Scientist: The target is a DUF930 domain-containing protein from Labrys.

Target sequence: MKSTLLSIALIALALTPALARQNSKSSRTEAGLAKLAPADRFQQACDIELMERLRHESRPYKPDSVIAYALGDPHVSGDTLEGDGGAFRSGGIWYQYSFTCEATPDRMKVISLEYRVGEAVPRDQWDSHGLSIH

Starting minibinder: MSDKLLTPQDVAKFIKGNIDELAKSSPKFKEFVKKRDAEKVYEFIQNVFGGRKIDKESFSNLFDLYADIYLD

Modelled complex:
């Protein structure tokens, strides 16, 4: 009996549980998006993608809420959702952002997301936009 | 008071902007959120809003979607 057979078996076993768990979590997110009407799905899929992008930026944002329609409604053109009325909360402060989000025709997956973080939203404007203080 | 339902975007905005703060201030509500008990979370929030009705199915779908993303 040689180490080559053991190495192949161990690699296969080590990969299978991780892939199954990752697929299960992705399946819950996909199932949740699929329950939404397509226009709402587009909006929520873009918000989820921006949340992930901000969490992984080298800059020090730690977002706990992203709302692409907080300050103004975005518009749809084909498979693109675009707006300049987004807001995200990081460290207890809401920041404005603009974005261009492209998704698949079924609105299940974001193909691309470009965004630009603007200025902090003045605190006296938070209530009028339904933005949480904490 | 209006009988009009909140839109799905209004519900999503409330979940993203407010549910975590309510969980910090109410241990009972925090327990419902941690258990992902959408029906109990809905009942608590609906009692708080009183006059403006949240569609239960829309709330449950959006809560289930956002529970793993925003609340953990």
């Amino acid at each position: 009996m040689k180490s080559t057979l053991l190495s192949i078996a161990l690699i296969a076993l080590a990969l299978t549980p991780a892939l199954a768990r990752q697929n299960s979590k992705s399946s819950r997110t996909e199932a949740g998006l699929a329950k939404l009407a397509p226009a709402d799905r587009f909006q929520q899929a873009c918000d989820i993608e921006l949340m992930e992008r901000l969490r992984h930026e080298s800059r020090p944002y730690k977002p706990d809420s992203v709302i692409a329609y907080a300050l103004g409604d975005p518009h749809v053109s084909g498979d693109t959702l675009e707006g300049d009325g987004g807001a995200f909360r990081s460290g207890g402060i809401w920041y404005q952002y603009s974005f261009t989000c492209e998704a698949t025709p079924d609105r299940m997956k974001v193909i691309s997301l470009e965004y630009r973080v603007g200025e902090a939203v003045p605190r006296d404007q938070w209530d009028s936009h339904g933005l949480s203080i904490h | 008071m209006s009988d009009k339902l909140l839109t799905p975007q209004d519900v999503a905005k409330f979940i993203k902007g407010n549910i975590d703060e309510l969980a910090k201030s109410s241990p009972k509500f925090k327990e419902f959120v941690k258990k992902r008990d959408a029906e109990k979370v809905y009942e608590f929030i609906q009692n708080v809003f009183g006059g403006r009705k949240i569609d239960k199915e829309s709330f449950s779908n959006l809560f289930d979607l956002y529970a793993d993303i925003y609340l953990d």

Colleague: All structures and effects on binding here are model predictions, with no assay behind them.

Scientist: Are L65R and Y70L together harmful or helpful?

Colleague: Very harmful, the predictions say, so the starting binder remains the template. In its fourth helix, Leu65 rests against the target's Gly32, Leu33 and Ile48, and Tyr70 against Met51, Asp64 and Ser65. The changed binder has no reliable placement on the target. Arginine probably suits that greasy patch poorly, though losing the tyrosine ring may also matter.

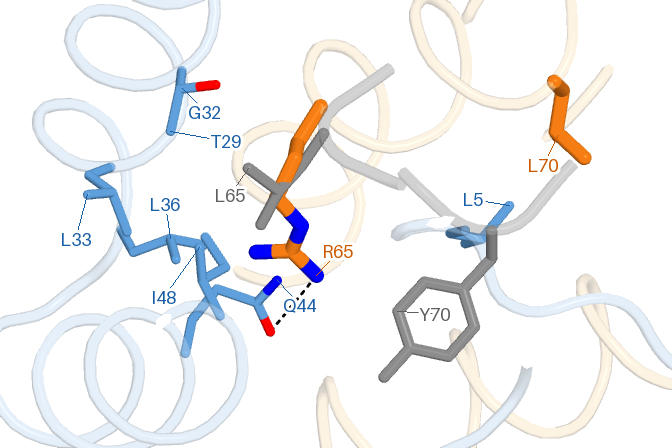
L65R and Y70L near target Leu33 and Ile48, with old side chains gray, new ones orange and target residues blue. These views use one predicted model apiece and draw its polar contacts as dashes; a bond that most other predictions lack is treated as absent in the text.

Scientist: Does the design with Q9R and D20R bind more or less avidly?

Colleague: More avidly, as modelled, and it becomes the template. Both changes lie in the first helix. Arg9 keeps glutamine's packing and backbone hydrogen bond with target Tyr69, and adds a salt bridge to Asp73. Arg20 pairs with target Asp64, a like charge for the old aspartate, but turns a salt bridge with Arg89 into a possible repulsion. Matching the target's aspartates plausibly helps, through either change or both.

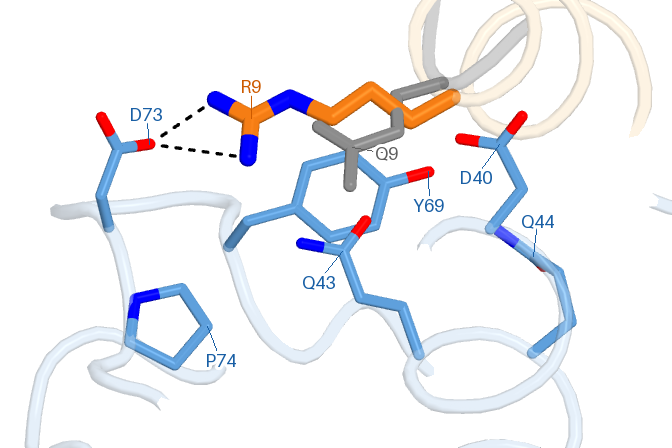
Q9R with target Tyr69 and Asp73.

Scientist: Following P8G, R9T and E21L, how does the binder compare?

Colleague: It is predicted to bind worse than the template. Gly8 only grazes target Asp40, where proline nestles. Thr9 holds target Tyr69 and touches Gln43, but gives up the Asp73 salt bridge. Leu21 adds contact with target His134, which seems too little to offset the losses.

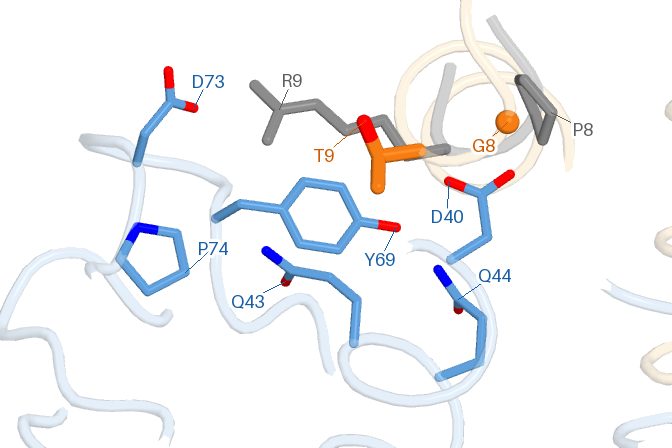
P8G and R9T with target Asp40, Tyr69 and Asp73.

Scientist: Is G17V harmful or helpful?

Colleague: Helpful, by prediction, and it joins the template. Gly17, in the first helix, merely brushes the target. Valine packs against target Trp94 and Leu131, and the backbones of binder residues 16 and 17 both hydrogen-bond to Arg89. It likely fills a hydrophobic space that glycine leaves empty.

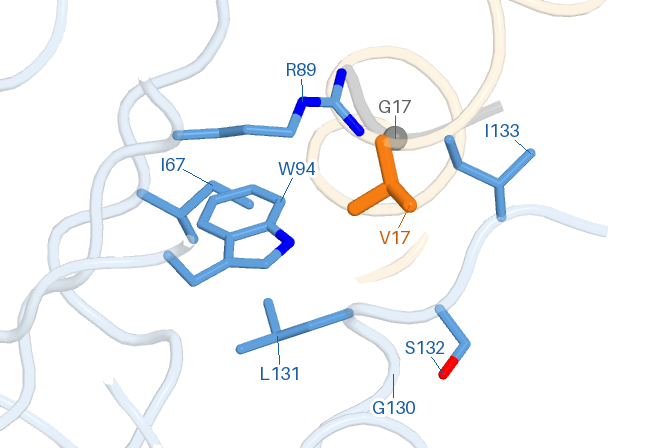
G17V with target Arg89, Trp94 and Leu131.

Scientist: Do K16G, R36A and N61I make it bind more or less avidly?

Colleague: Far less avidly, in the model. Binder Lys16 forms a salt bridge with target Asp47, hydrogen-bonds to Gln44 and the Val66 backbone, and lies along Ile67. Glycine loses all that, making it the chief suspect. Binder loop position 36 has no steady contact either way, while Ile61 extends asparagine's contact with target Lys35 to Gly32 and Leu36.

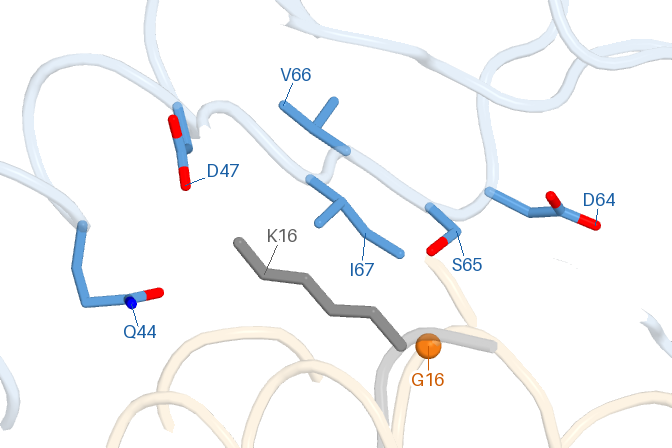
K16G with target Gln44, Asp47, Val66 and Ile67.

Scientist: How does it compare after K13L and D68P?

Colleague: Predicted binding is comparable, so the template stays. Leu13 keeps lysine's packing on target Ile67, Tyr69 and Gly130, without its hydrogen bond to the His129 backbone. Pro68 drops aspartate's salt bridge to target Arg28. Neither polar link appears essential.

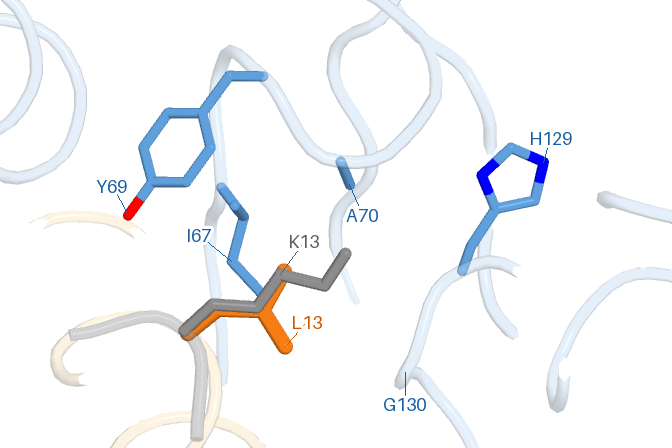
K13L with target Ile67, Tyr69 and Gly130.

Scientist: Is F49Y harmful or helpful?

Colleague: Neither, the model suggests, and it is not kept. The binder's loop phenylalanine skims target His134, and tyrosine packs against it. Closer contact with this terminal residue seems to count for little.

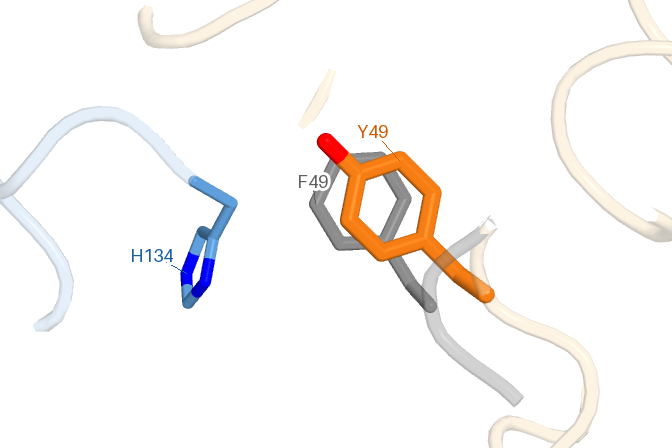
F49Y with target His134.

Scientist: Does the design with N61I alone bind more or less avidly?

Colleague: More avidly, as computed, giving a new template. In the fourth helix, isoleucine keeps the contact with target Lys35 and adds Leu36, although binder Tyr66 loses its hydrogen bond to Gln44. A nonpolar side chain probably suits leucine and lysine's carbon stem better than an amide does. That also points away from N61I as the cause of the loss alongside K16G.

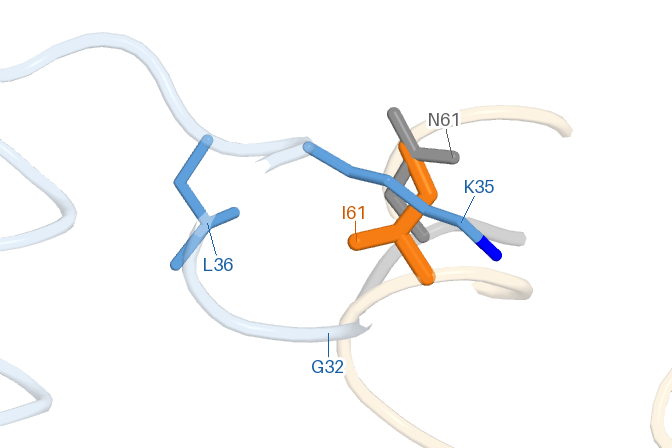
N61I with target Lys35 and Leu36.

Scientist: Following I45V, how does the binder compare?

Colleague: It is expected to bind worse. Neither residue at this third-helix position steadily touches the target. Elsewhere, binder Tyr66 regains target Gln44, but Ile61 leaves target Leu36 and Ile69 leaves Thr29. Perhaps the smaller side chain alters how the binder's own helices pack.

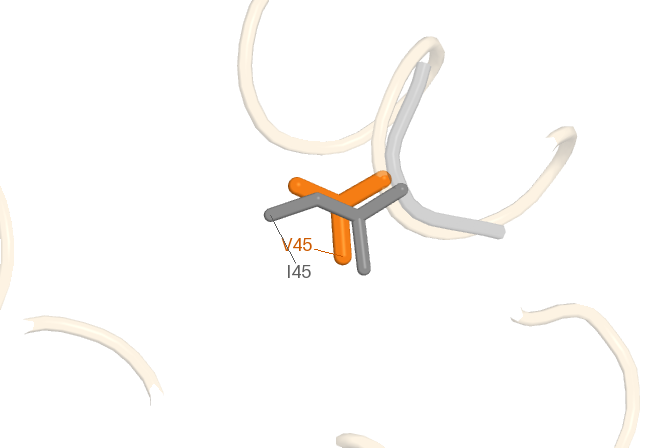
I45V, with no target residue close enough to show.

Scientist: Are A12P and I69Y harmful or helpful?

Colleague: Strongly harmful, going by the prediction. Pro12, like alanine, hardly touches the target, but proline can distort a helix, and nearby binder Pro8 and Lys16 lose their links to target Asp40 and Gln44. At binder position 69, tyrosine trades isoleucine's packing on target Thr29 and Ile48 for Met51, Arg55 and a hydrogen bond to Glu52. This design cannot separate the two effects.

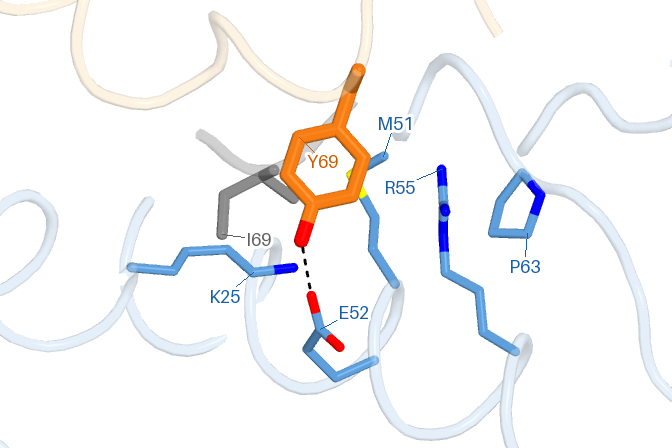
I69Y with target Met51, Glu52 and Arg55, the old binder overlaid on the new pose.

Scientist: With S60A, does it bind more or less avidly?

Colleague: Less avidly, the model indicates. Neither serine nor alanine at this fourth-helix position has a lasting target contact. Binder Lys13 slips off target Gly130 and Arg20 nears the like-charged Arg55, but the contacts offer no clear explanation.

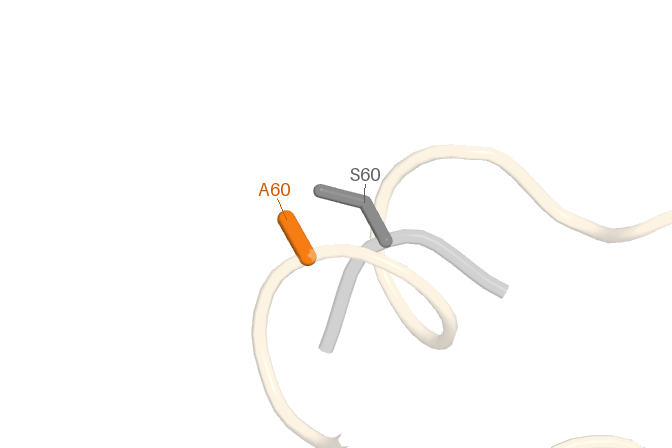
S60A, with no target residue close enough to show.

Scientist: How does it compare after N18D and L65N?

Colleague: Predicted binding is much worse. Binder position 18 goes from grazing target Ile133 to packing on it. Asn65, however, leaves leucine's site among target Thr29, Gly32, Leu33 and Ile48 for Lys35 and Leu36. As with arginine, a polar group may be unwelcome in that patch.

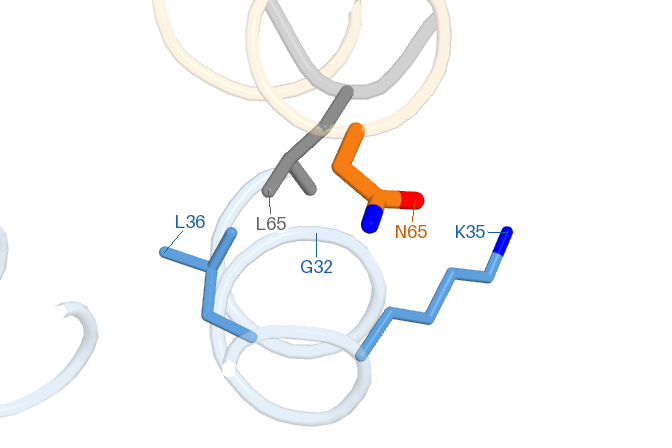
L65N with target Lys35 and Leu36, the old binder overlaid on the new pose.

Scientist: Is L65N with P8K harmful or helpful?

Colleague: Very harmful, as modelled. Lys8 replaces proline's packing on target Asp40 with a salt bridge, yet Asn65 again shifts to target Lys35 and Leu36. A large loss with different companion changes makes L65N the likely common cause.

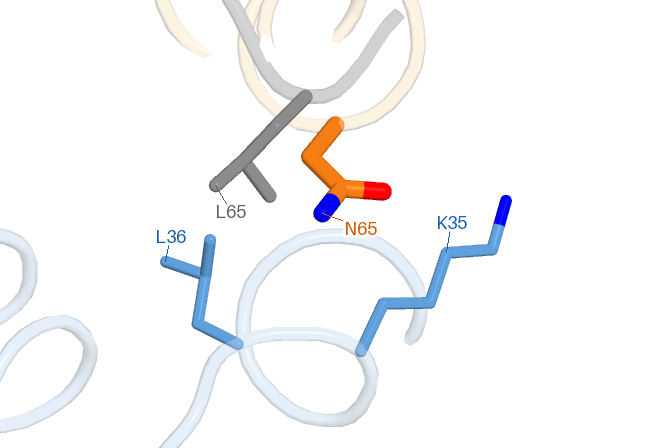
L65N beside target Lys35 and Leu36, the old binder overlaid on the new pose.

Scientist: Do K13I and I69Y make it bind more or less avidly?

Colleague: About equally avidly, by prediction, so neither is kept. Ile13 retains target Ile67 and Tyr69 but loses His129 and Gly130. The binder's new Tyr69 again swaps isoleucine's site for target Met51, Arg55 and Glu52, and also reaches Lys25. Its tolerance here suggests that A12P drives the earlier loss.

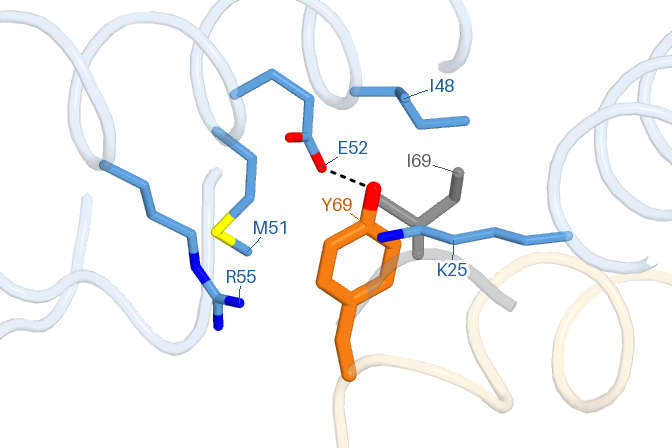
I69Y with target Lys25, Met51, Glu52 and Arg55, the old binder overlaid on the new pose.

Scientist: Following V48Y, how does the binder compare?

Colleague: It binds worse in the model. Valine, in the third helix, makes no steady target contact, whereas tyrosine reaches target His134. That contact doesn't explain the decline; the ring may crowd the binder itself.

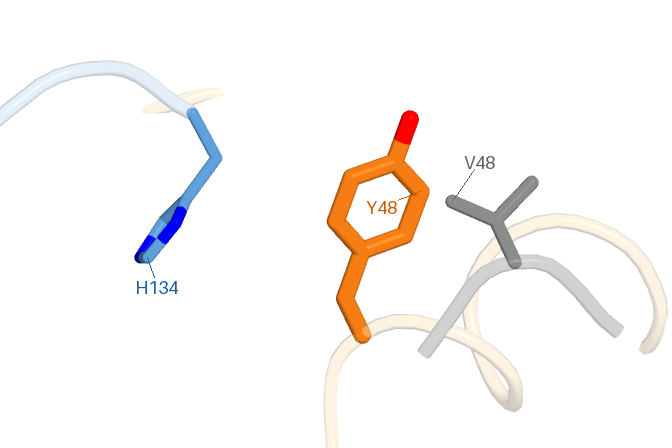
V48Y with target His134, the old binder overlaid on the new pose.

Scientist: Is K13W harmful or helpful?

Colleague: Harmful, according to the prediction. Tryptophan keeps lysine's packing partners, adds target Ala70 and His129, and hydrogen-bonds to the Gly130 backbone instead of His129's. But binder Lys16 and Val17 lose their backbone bonds to target Arg89, and Val17 leaves Leu131. Since leucine and isoleucine seem tolerated, the ring's bulk probably displaces its neighbors.

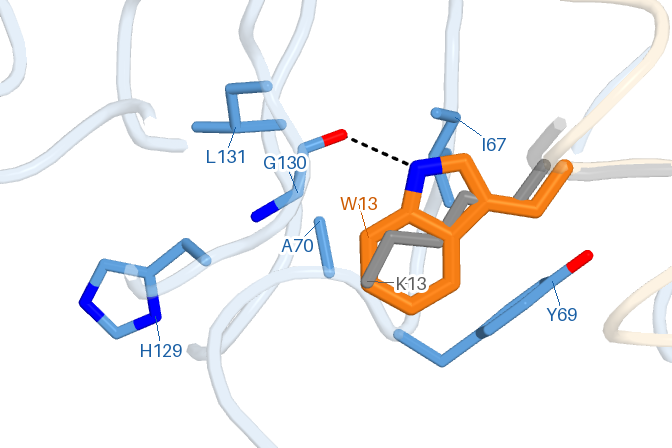
K13W with target Ile67, Tyr69, His129 and Gly130.

Scientist: With S25E, L65I and I69V, does it bind more or less avidly?

Colleague: More avidly, as computed, and all three enter the template. Binder position 25 stays clear of the target. Ile65 keeps target Gly32 and Leu33 while releasing Thr29 and Ile48, which Val69 still covers as isoleucine does. Binder Ile61 gains target Gly32, and Asp68 gains Lys25 and a hydrogen bond to Thr29. These compact, nonpolar side chains may seat the fourth helix better, though no change is isolated.

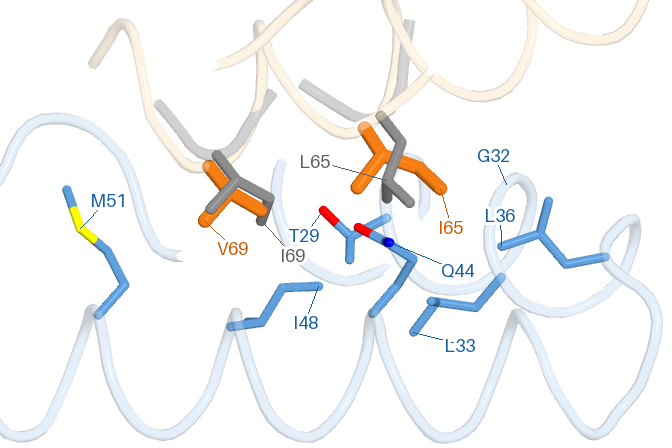
L65I and I69V with target Thr29, Gly32, Leu33 and Ile48.

Scientist: How does it compare after D3S?

Colleague: Comparably, in the prediction, so the template stands. Neither residue in this loop near the binder's N-terminus steadily touches the target, which may be why the charge matters little.

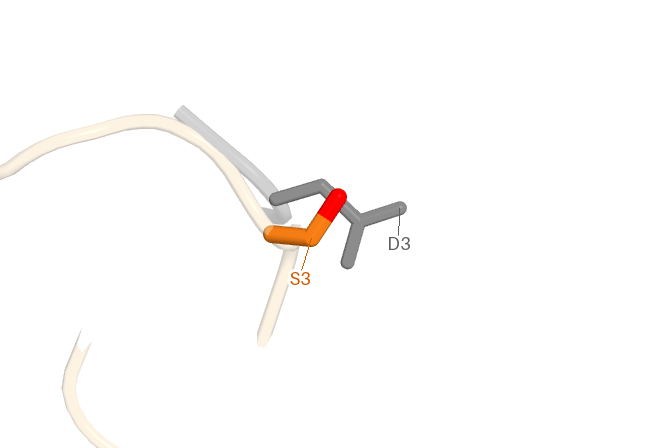
D3S, with no target residue close enough to show.

Scientist: Which design is best overall?

Colleague: The one carrying Q9R, G17V, D20R, S25E, N61I, L65I and I69V. It is predicted to bind far better than the starting binder, with a confidently modelled interface.

Its sequence: MSDKLLTPRDVAKFIKVNIRELAKESPKFKEFVKKRDAEKVYEFIQNVFGGRKIDKESFSILFDIYADVYLD

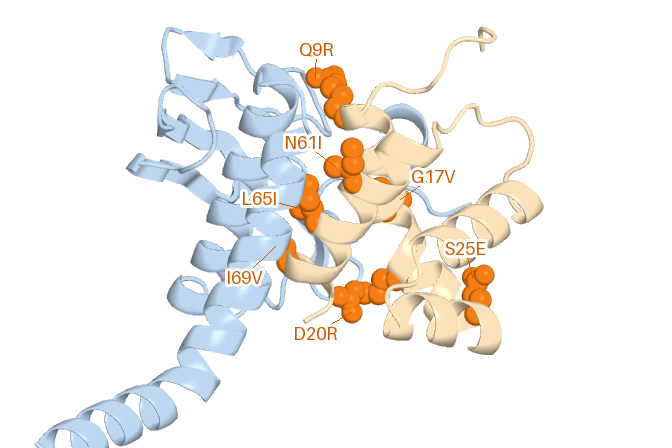
The final complex, with the target pale blue, the binder pale orange and changed side chains as orange spheres.

Scientist: What does this target want from a binder?

Colleague: The predictions favor an interface carried by the binder's first and fourth helices. On the first, they favor lysine at 16 for target Asp47 and Gln44, and a small hydrophobic residue at 17 for Trp94 and Leu131. Arginines at 9 and 20, facing target Asp73 and Asp64, help as a pair, though Arg20 ends up packing on Asp64 without a salt bridge. Position 13 seems to accept lysine or an aliphatic residue against target Ile67 and Tyr69.

On the fourth helix, they favor nonpolar branched side chains at 61, 65 and 69, covering target Gly32, Leu33, Leu36 and Ile48, with binder Leu62 and Tyr70 packing alongside.

They disfavor polar or charged residues at binder position 65, tryptophan at 13, and probably glycine at 16 and proline at 12. Reaching for target His134 brings no predicted gain, and even small changes without direct contact, such as I45V and S60A, can weaken modelled binding.